# Antibody mutations at the interface with Foxunavirus shikimate kinase 1

A loop phenylalanine marks this site on Foxunavirus shikimate kinase 1, touching both the heavy chain (HC) and light chain (LC) of the starting antibody Fv. All binding outcomes rest on computed assessments of predicted structures, with nothing measured.

Target sequence: MSRVSLVVYGPQGCGKSINADKIRAAFGLDNIVDDWHGKTAIPFNGTLVLTCDRVAFNSVHGILRMEFNEAMRQADLA

Starting Fv: VH: QVQLQESGPGLVKPSETLSLTCTVSGFSKYLDLWHWVRQAPGKGLEWLGVIHIDGDAFYNTPFTSRLTISVDTSKNQFSLKLSSVTAADTAVYYCARSEGTEIDHWGQGTLVTVSS VL: EIVLTQSPDFQSVTPKEKVTITCRASQSVSNYLHWYQQKPDQSPKLLIKHATTLESGIPSRFSGSGSGTDFTLTINSLEAEDAATYYCQQTDTLPLTFGQGTKLEIK

Numbering runs sequentially along each chain, not by an antibody scheme. Antibody residues carry HC or LC, and unprefixed residues belong to the target. Each step mutates the parent, the best design so far.

Step 1. HC p.Tyr30Pro replaces a CDR-H1 tyrosine that rests against Met66 and Gln74. Predicted binding is reduced, and the parent stays. The variant cannot be placed reliably on the target, so its contacts are unknown; losing the aromatic ring or constraining the loop could each be responsible.

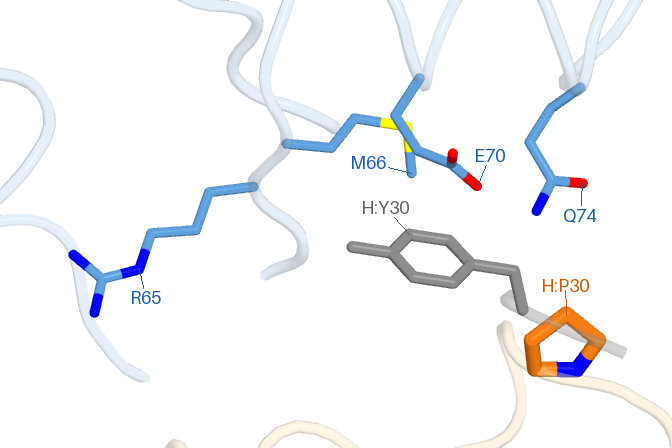
HC p.Tyr30Pro near Met66 and Gln74, with the old side chain gray, the new one orange and target residues blue. Throughout, dashed lines are the polar contacts of just the one model drawn; the text counts only contacts that most of the models share.

Step 2. HC p.Gly100Thr adds a side chain in CDR-H3, where glycine only grazes Ser2, Arg3 and Val4. The modelled interface improves, and the mutation is carried forward. Threonine lies against Arg3, which probably outweighs a lost contact between HC Thr101 and Phe44.

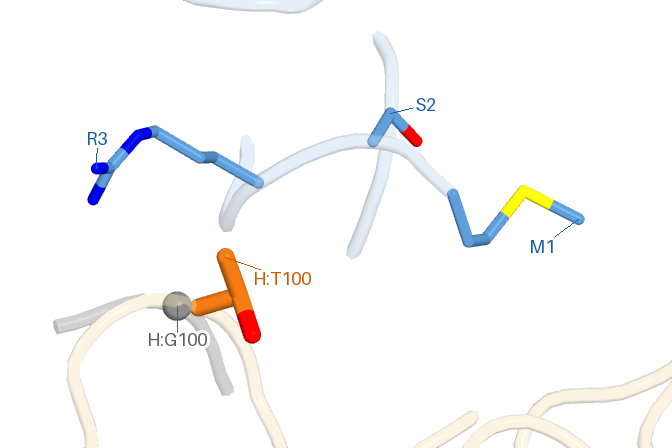
HC p.Gly100Thr beside Met1, Ser2 and Arg3.

Step 3. LC p.Tyr32Leu exchanges the CDR-L1 ring that contacts Asn45 for a branched aliphatic group. Computed binding goes down sharply, so tyrosine remains. No dependable bound arrangement emerges. A flat ring with a hydroxyl may suit this polar patch better than leucine does.

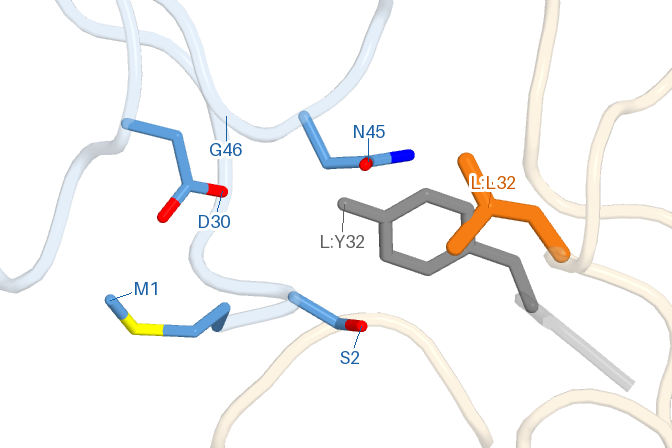
LC p.Tyr32Leu near Ser2, Asn45 and Gly46.

Step 4. LC p.Asn31Asp puts a negative charge at a CDR-L1 position with no consistent target contact. Predicted binding is essentially unchanged, and the parent is kept. Aspartate also fails to engage the target, which likely explains the tolerance, although HC Leu31 loses a contact with Arg3.

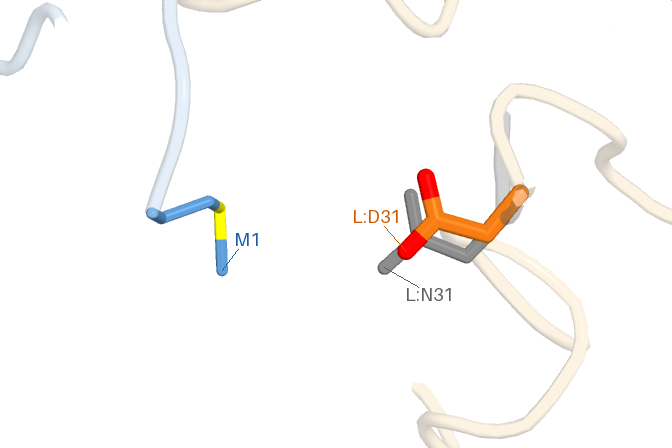
LC p.Asn31Asp shown with Met1.

Step 5. HC p.Tyr30Phe removes the hydroxyl from the ring touching Met66 and Gln74. The modelled interaction holds about level, and the mutation is not adopted. Phenylalanine meets the same two residues, suggesting that the ring supplies the useful contact and the hydroxyl is dispensable.

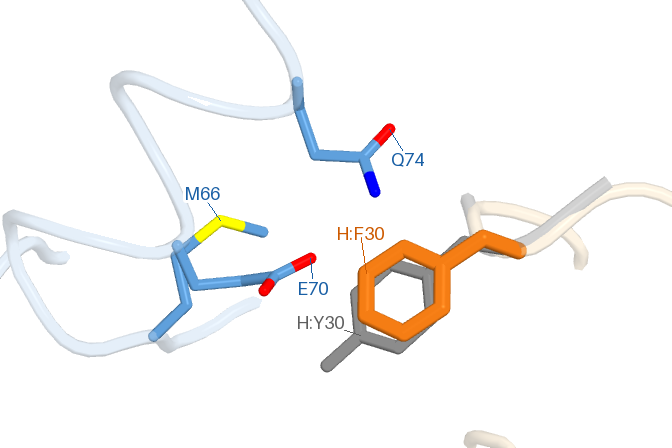
HC p.Tyr30Phe beside Met66, Glu70 and Gln74.

Step 6. LC p.His50Tyr enlarges a CDR-L2 ring that leans on Met1. Computed binding stays much the same, leaving the parent in place. Tyrosine also contacts Met1, so this flexible terminal residue appears to accept either ring.

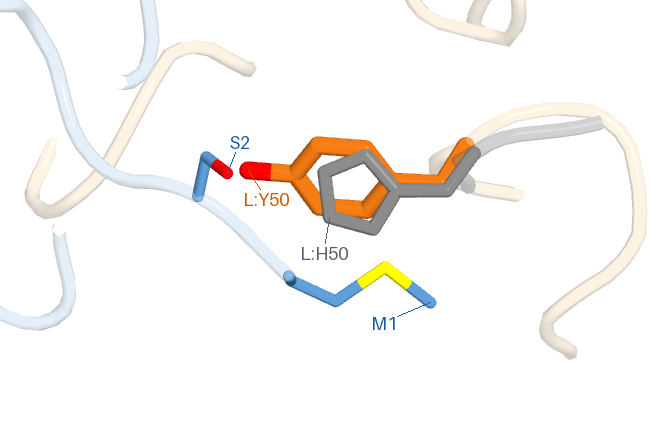
LC p.His50Tyr near Met1 and Ser2.

Step 7. HC p.Thr101Ser trims a methyl group from a CDR-H3 residue in contact with Val4 and Asn45. The modelled interaction gets stronger, and the variant becomes the parent. Serine touches Phe44 and hydrogen-bonds to Asn45. Without the methyl, the hydroxyl may turn more freely toward the asparagine.

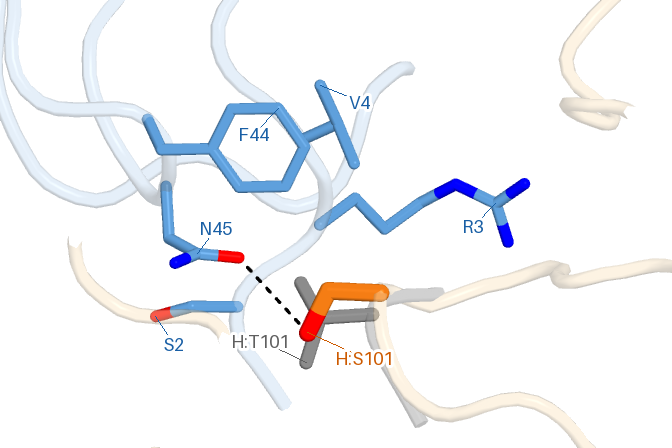
HC p.Thr101Ser among Val4, Phe44 and Asn45.

Step 8. HC p.Asp56Gly removes a CDR-H2 side chain that lies against His61, hydrogen-bonds to it and to the Gly62 backbone, and forms a salt bridge with Arg65. The modelled interface deteriorates, and aspartate is retained. Glycine merely brushes Gly62, while HC Ser101 loses its contacts with Phe44 and Asn45. The missing polar network is the likely cost.

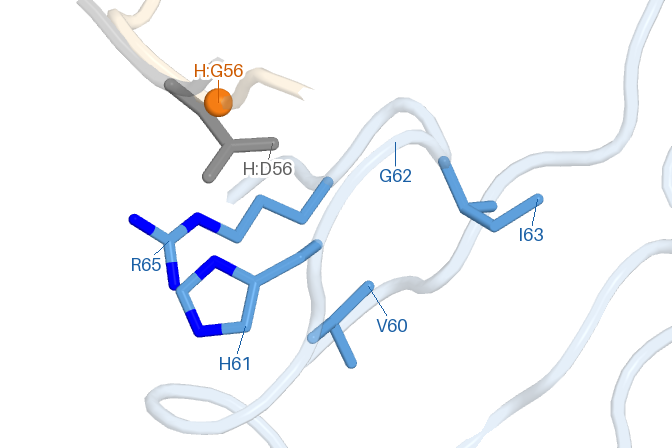
HC p.Asp56Gly near His61, Gly62 and Arg65.

Step 9. LC p.Tyr32Val puts a short, branched side chain in place of the ring against Asn45. Predicted binding is reduced, so the parent stands. Valine still reaches Asn45, and LC Lys49 gains contact with Met1. Together with the leucine variant, this suggests that an aliphatic group cannot replace tyrosine's broad face or hydroxyl.

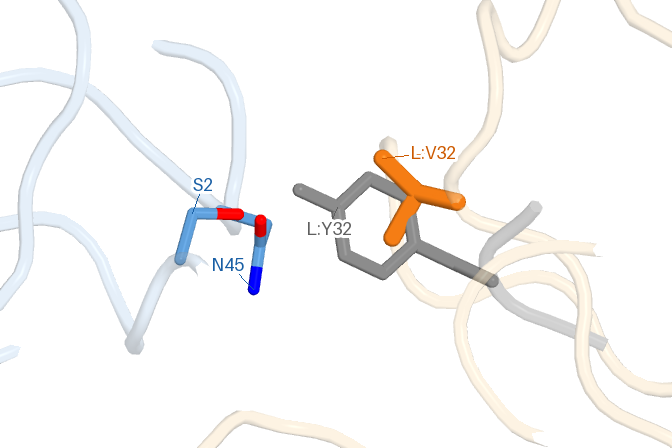
LC p.Tyr32Val beside Ser2 and Asn45.

Step 10. HC p.His52Tyr lengthens a CDR-H2 aromatic residue that touches Leu64. Computed binding goes up substantially, giving a new parent. Tyrosine spans Gly62, Ile63 and Leu64 and hydrogen-bonds to the Gly62 backbone, and LC Lys49 meets Met1. HC Asp56 gives up its contacts with His61 and its bond to Gly62. The longer ring probably more than compensates by covering the loop while taking over the backbone bond.

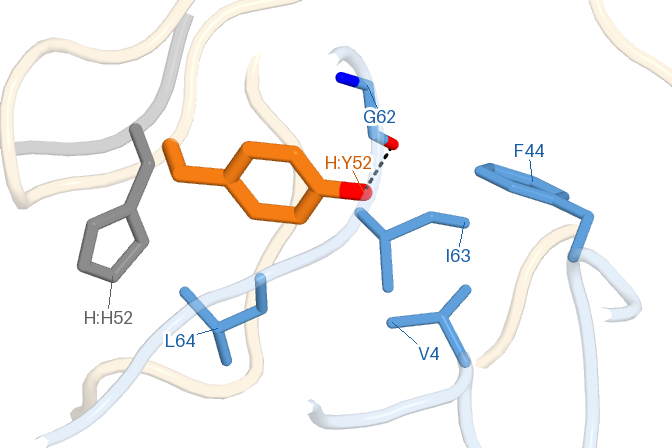
HC p.His52Tyr alongside Gly62, Ile63 and Leu64.

Step 11. LC p.Thr91Glu brings an acid into CDR-L3, where threonine makes a backbone hydrogen bond to Asn45. The modelled interaction gets much weaker, and the mutation is dropped. Glutamate keeps that bond and touches Phe44, and HC Asp56 regains His61 and Gly62. However, the HC Ser101 bond to Asn45 and the LC Lys49 contact with Met1 disappear. Partly burying a charge beside Phe44 is a plausible penalty.

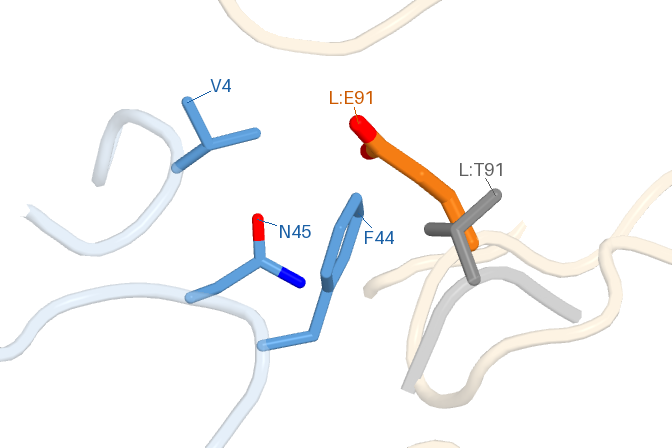
LC p.Thr91Glu near Val4, Phe44 and Asn45.

Step 12. LC p.Thr91Asp places a shorter acid at the same position, whose backbone bonds to Asn45. Predicted binding is greatly reduced, and threonine stays. The backbone bond survives and HC Asp56 recovers its bonds to His61 and Gly62, but HC Ser101 again loses its bond to Asn45. The similar result with both acids implicates charge more than length.

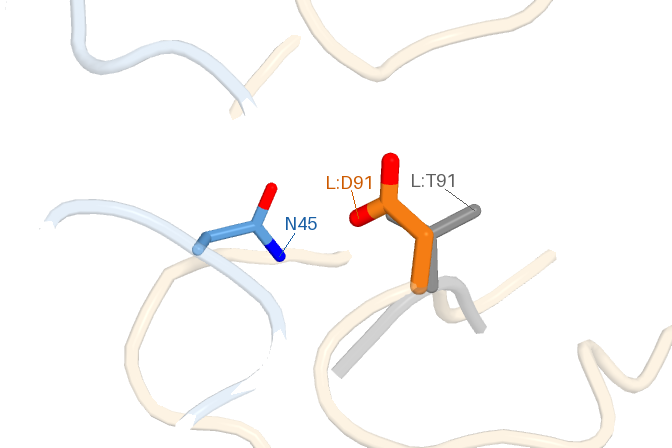
LC p.Thr91Asp beside Asn45.

Step 13. HC p.Thr100Val swaps a hydroxyl for a methyl on the residue lying against Arg3. The modelled interface deteriorates markedly, so the parent is retained. Valine still touches Arg3, but HC Tyr30 parts from Gln74, LC Lys49 leaves Met1, and HC Ser101 no longer bonds to Asn45. Because the two side chains are similar in shape, the hydroxyl probably matters, perhaps by steadying CDR-H3. The direct contact alone does not explain the loss.

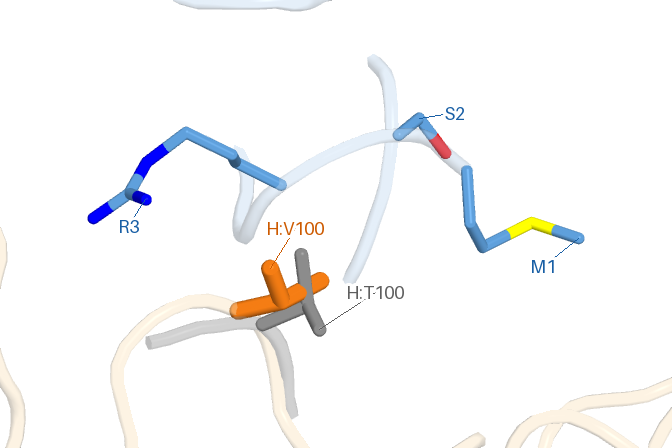
HC p.Thr100Val near Met1, Ser2 and Arg3.

Step 14. LC p.Leu94Trp enlarges a CDR-L3 residue that sits against Phe44 and Gly62. Computed binding goes down, and leucine is kept. Tryptophan holds both contacts and adds His61, but HC Tyr52 loses its packing against Gly62 and Ile63. The bulky indole may disturb the fit of that more valuable ring.

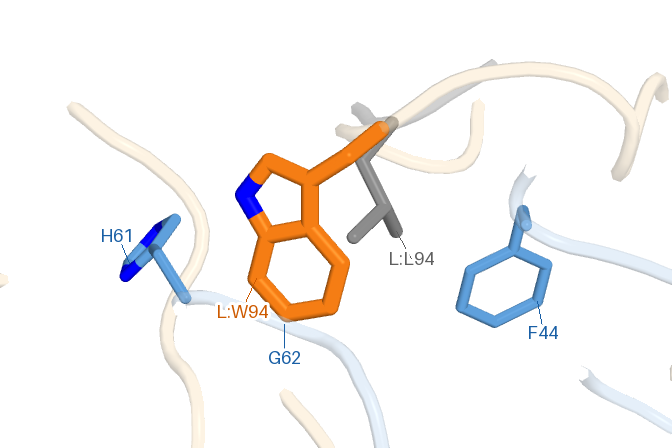
LC p.Leu94Trp among Phe44, His61 and Gly62.

Step 15. HC p.Leu31Gln introduces an amide at a CDR-H1 position that contacts Arg3 and Phe27. Predicted binding is improved, and the mutation is kept. Glutamine touches Arg3, Val4, Phe27 and Leu64 and hydrogen-bonds to the backbones of Val4 and Phe27. Its amide, both donor and acceptor, likely satisfies main-chain groups that leucine can only cover.

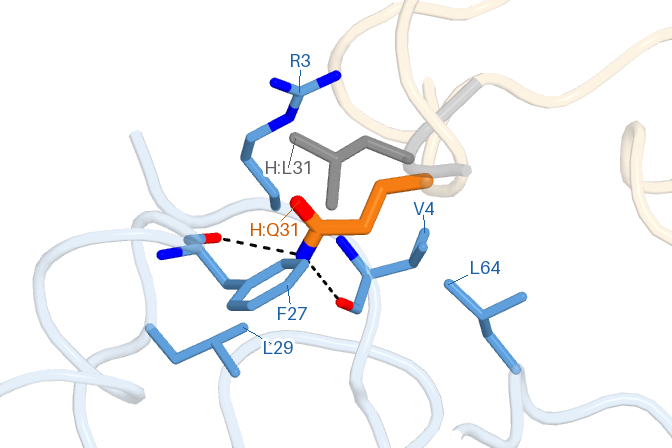
HC p.Leu31Gln among Arg3, Val4, Phe27 and Leu64.

The best design overall carries HC p.Leu31Gln/p.His52Tyr/p.Gly100Thr/p.Thr101Ser with an unaltered LC. Its modelled interaction is much stronger than that of the starting Fv, and its interface is predicted with confidence.

Final Fv: VH: QVQLQESGPGLVKPSETLSLTCTVSGFSKYQDLWHWVRQAPGKGLEWLGVIYIDGDAFYNTPFTSRLTISVDTSKNQFSLKLSSVTAADTAVYYCARSETSEIDHWGQGTLVTVSS VL: EIVLTQSPDFQSVTPKEKVTITCRASQSVSNYLHWYQQKPDQSPKLLIKHATTLESGIPSRFSGSGSGTDFTLTINSLEAEDAATYYCQQTDTLPLTFGQGTKLEIK

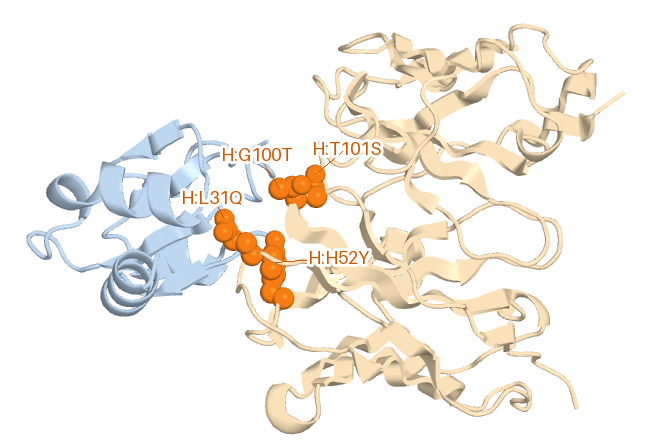
The final complex, with the target pale blue, the Fv pale orange and the mutated side chains as orange spheres.

The predictions favor a binder that combines hydrophobic cover with well-placed, uncharged hydrogen-bonding groups. Tyrosine at HC 52, the largest modelled gain, covers Gly62 to Leu64, and glutamine at HC 31 reaches the backbones of Val4 and Phe27. CDR-H3 is best served by small hydroxyl residues, with threonine at HC 100 against Arg3 and serine at HC 101 bonded to Asn45. Tyrosine or phenylalanine suits HC 30, while LC 32 favors tyrosine, which in the final model touches Asn45 and bonds to Ser2. That model also has leucines at HC 33, LC 94 and LC 96 around Phe44, and a salt bridge from HC Asp32 to Arg3.

LC 31 and LC 50 tolerate the substitutions tried. The predictions disfavor acids at LC 91, leucine or valine at LC 32, valine at HC 100, proline at HC 30 and tryptophan at LC 94, as well as glycine at HC 56, at least while HC 52 is histidine.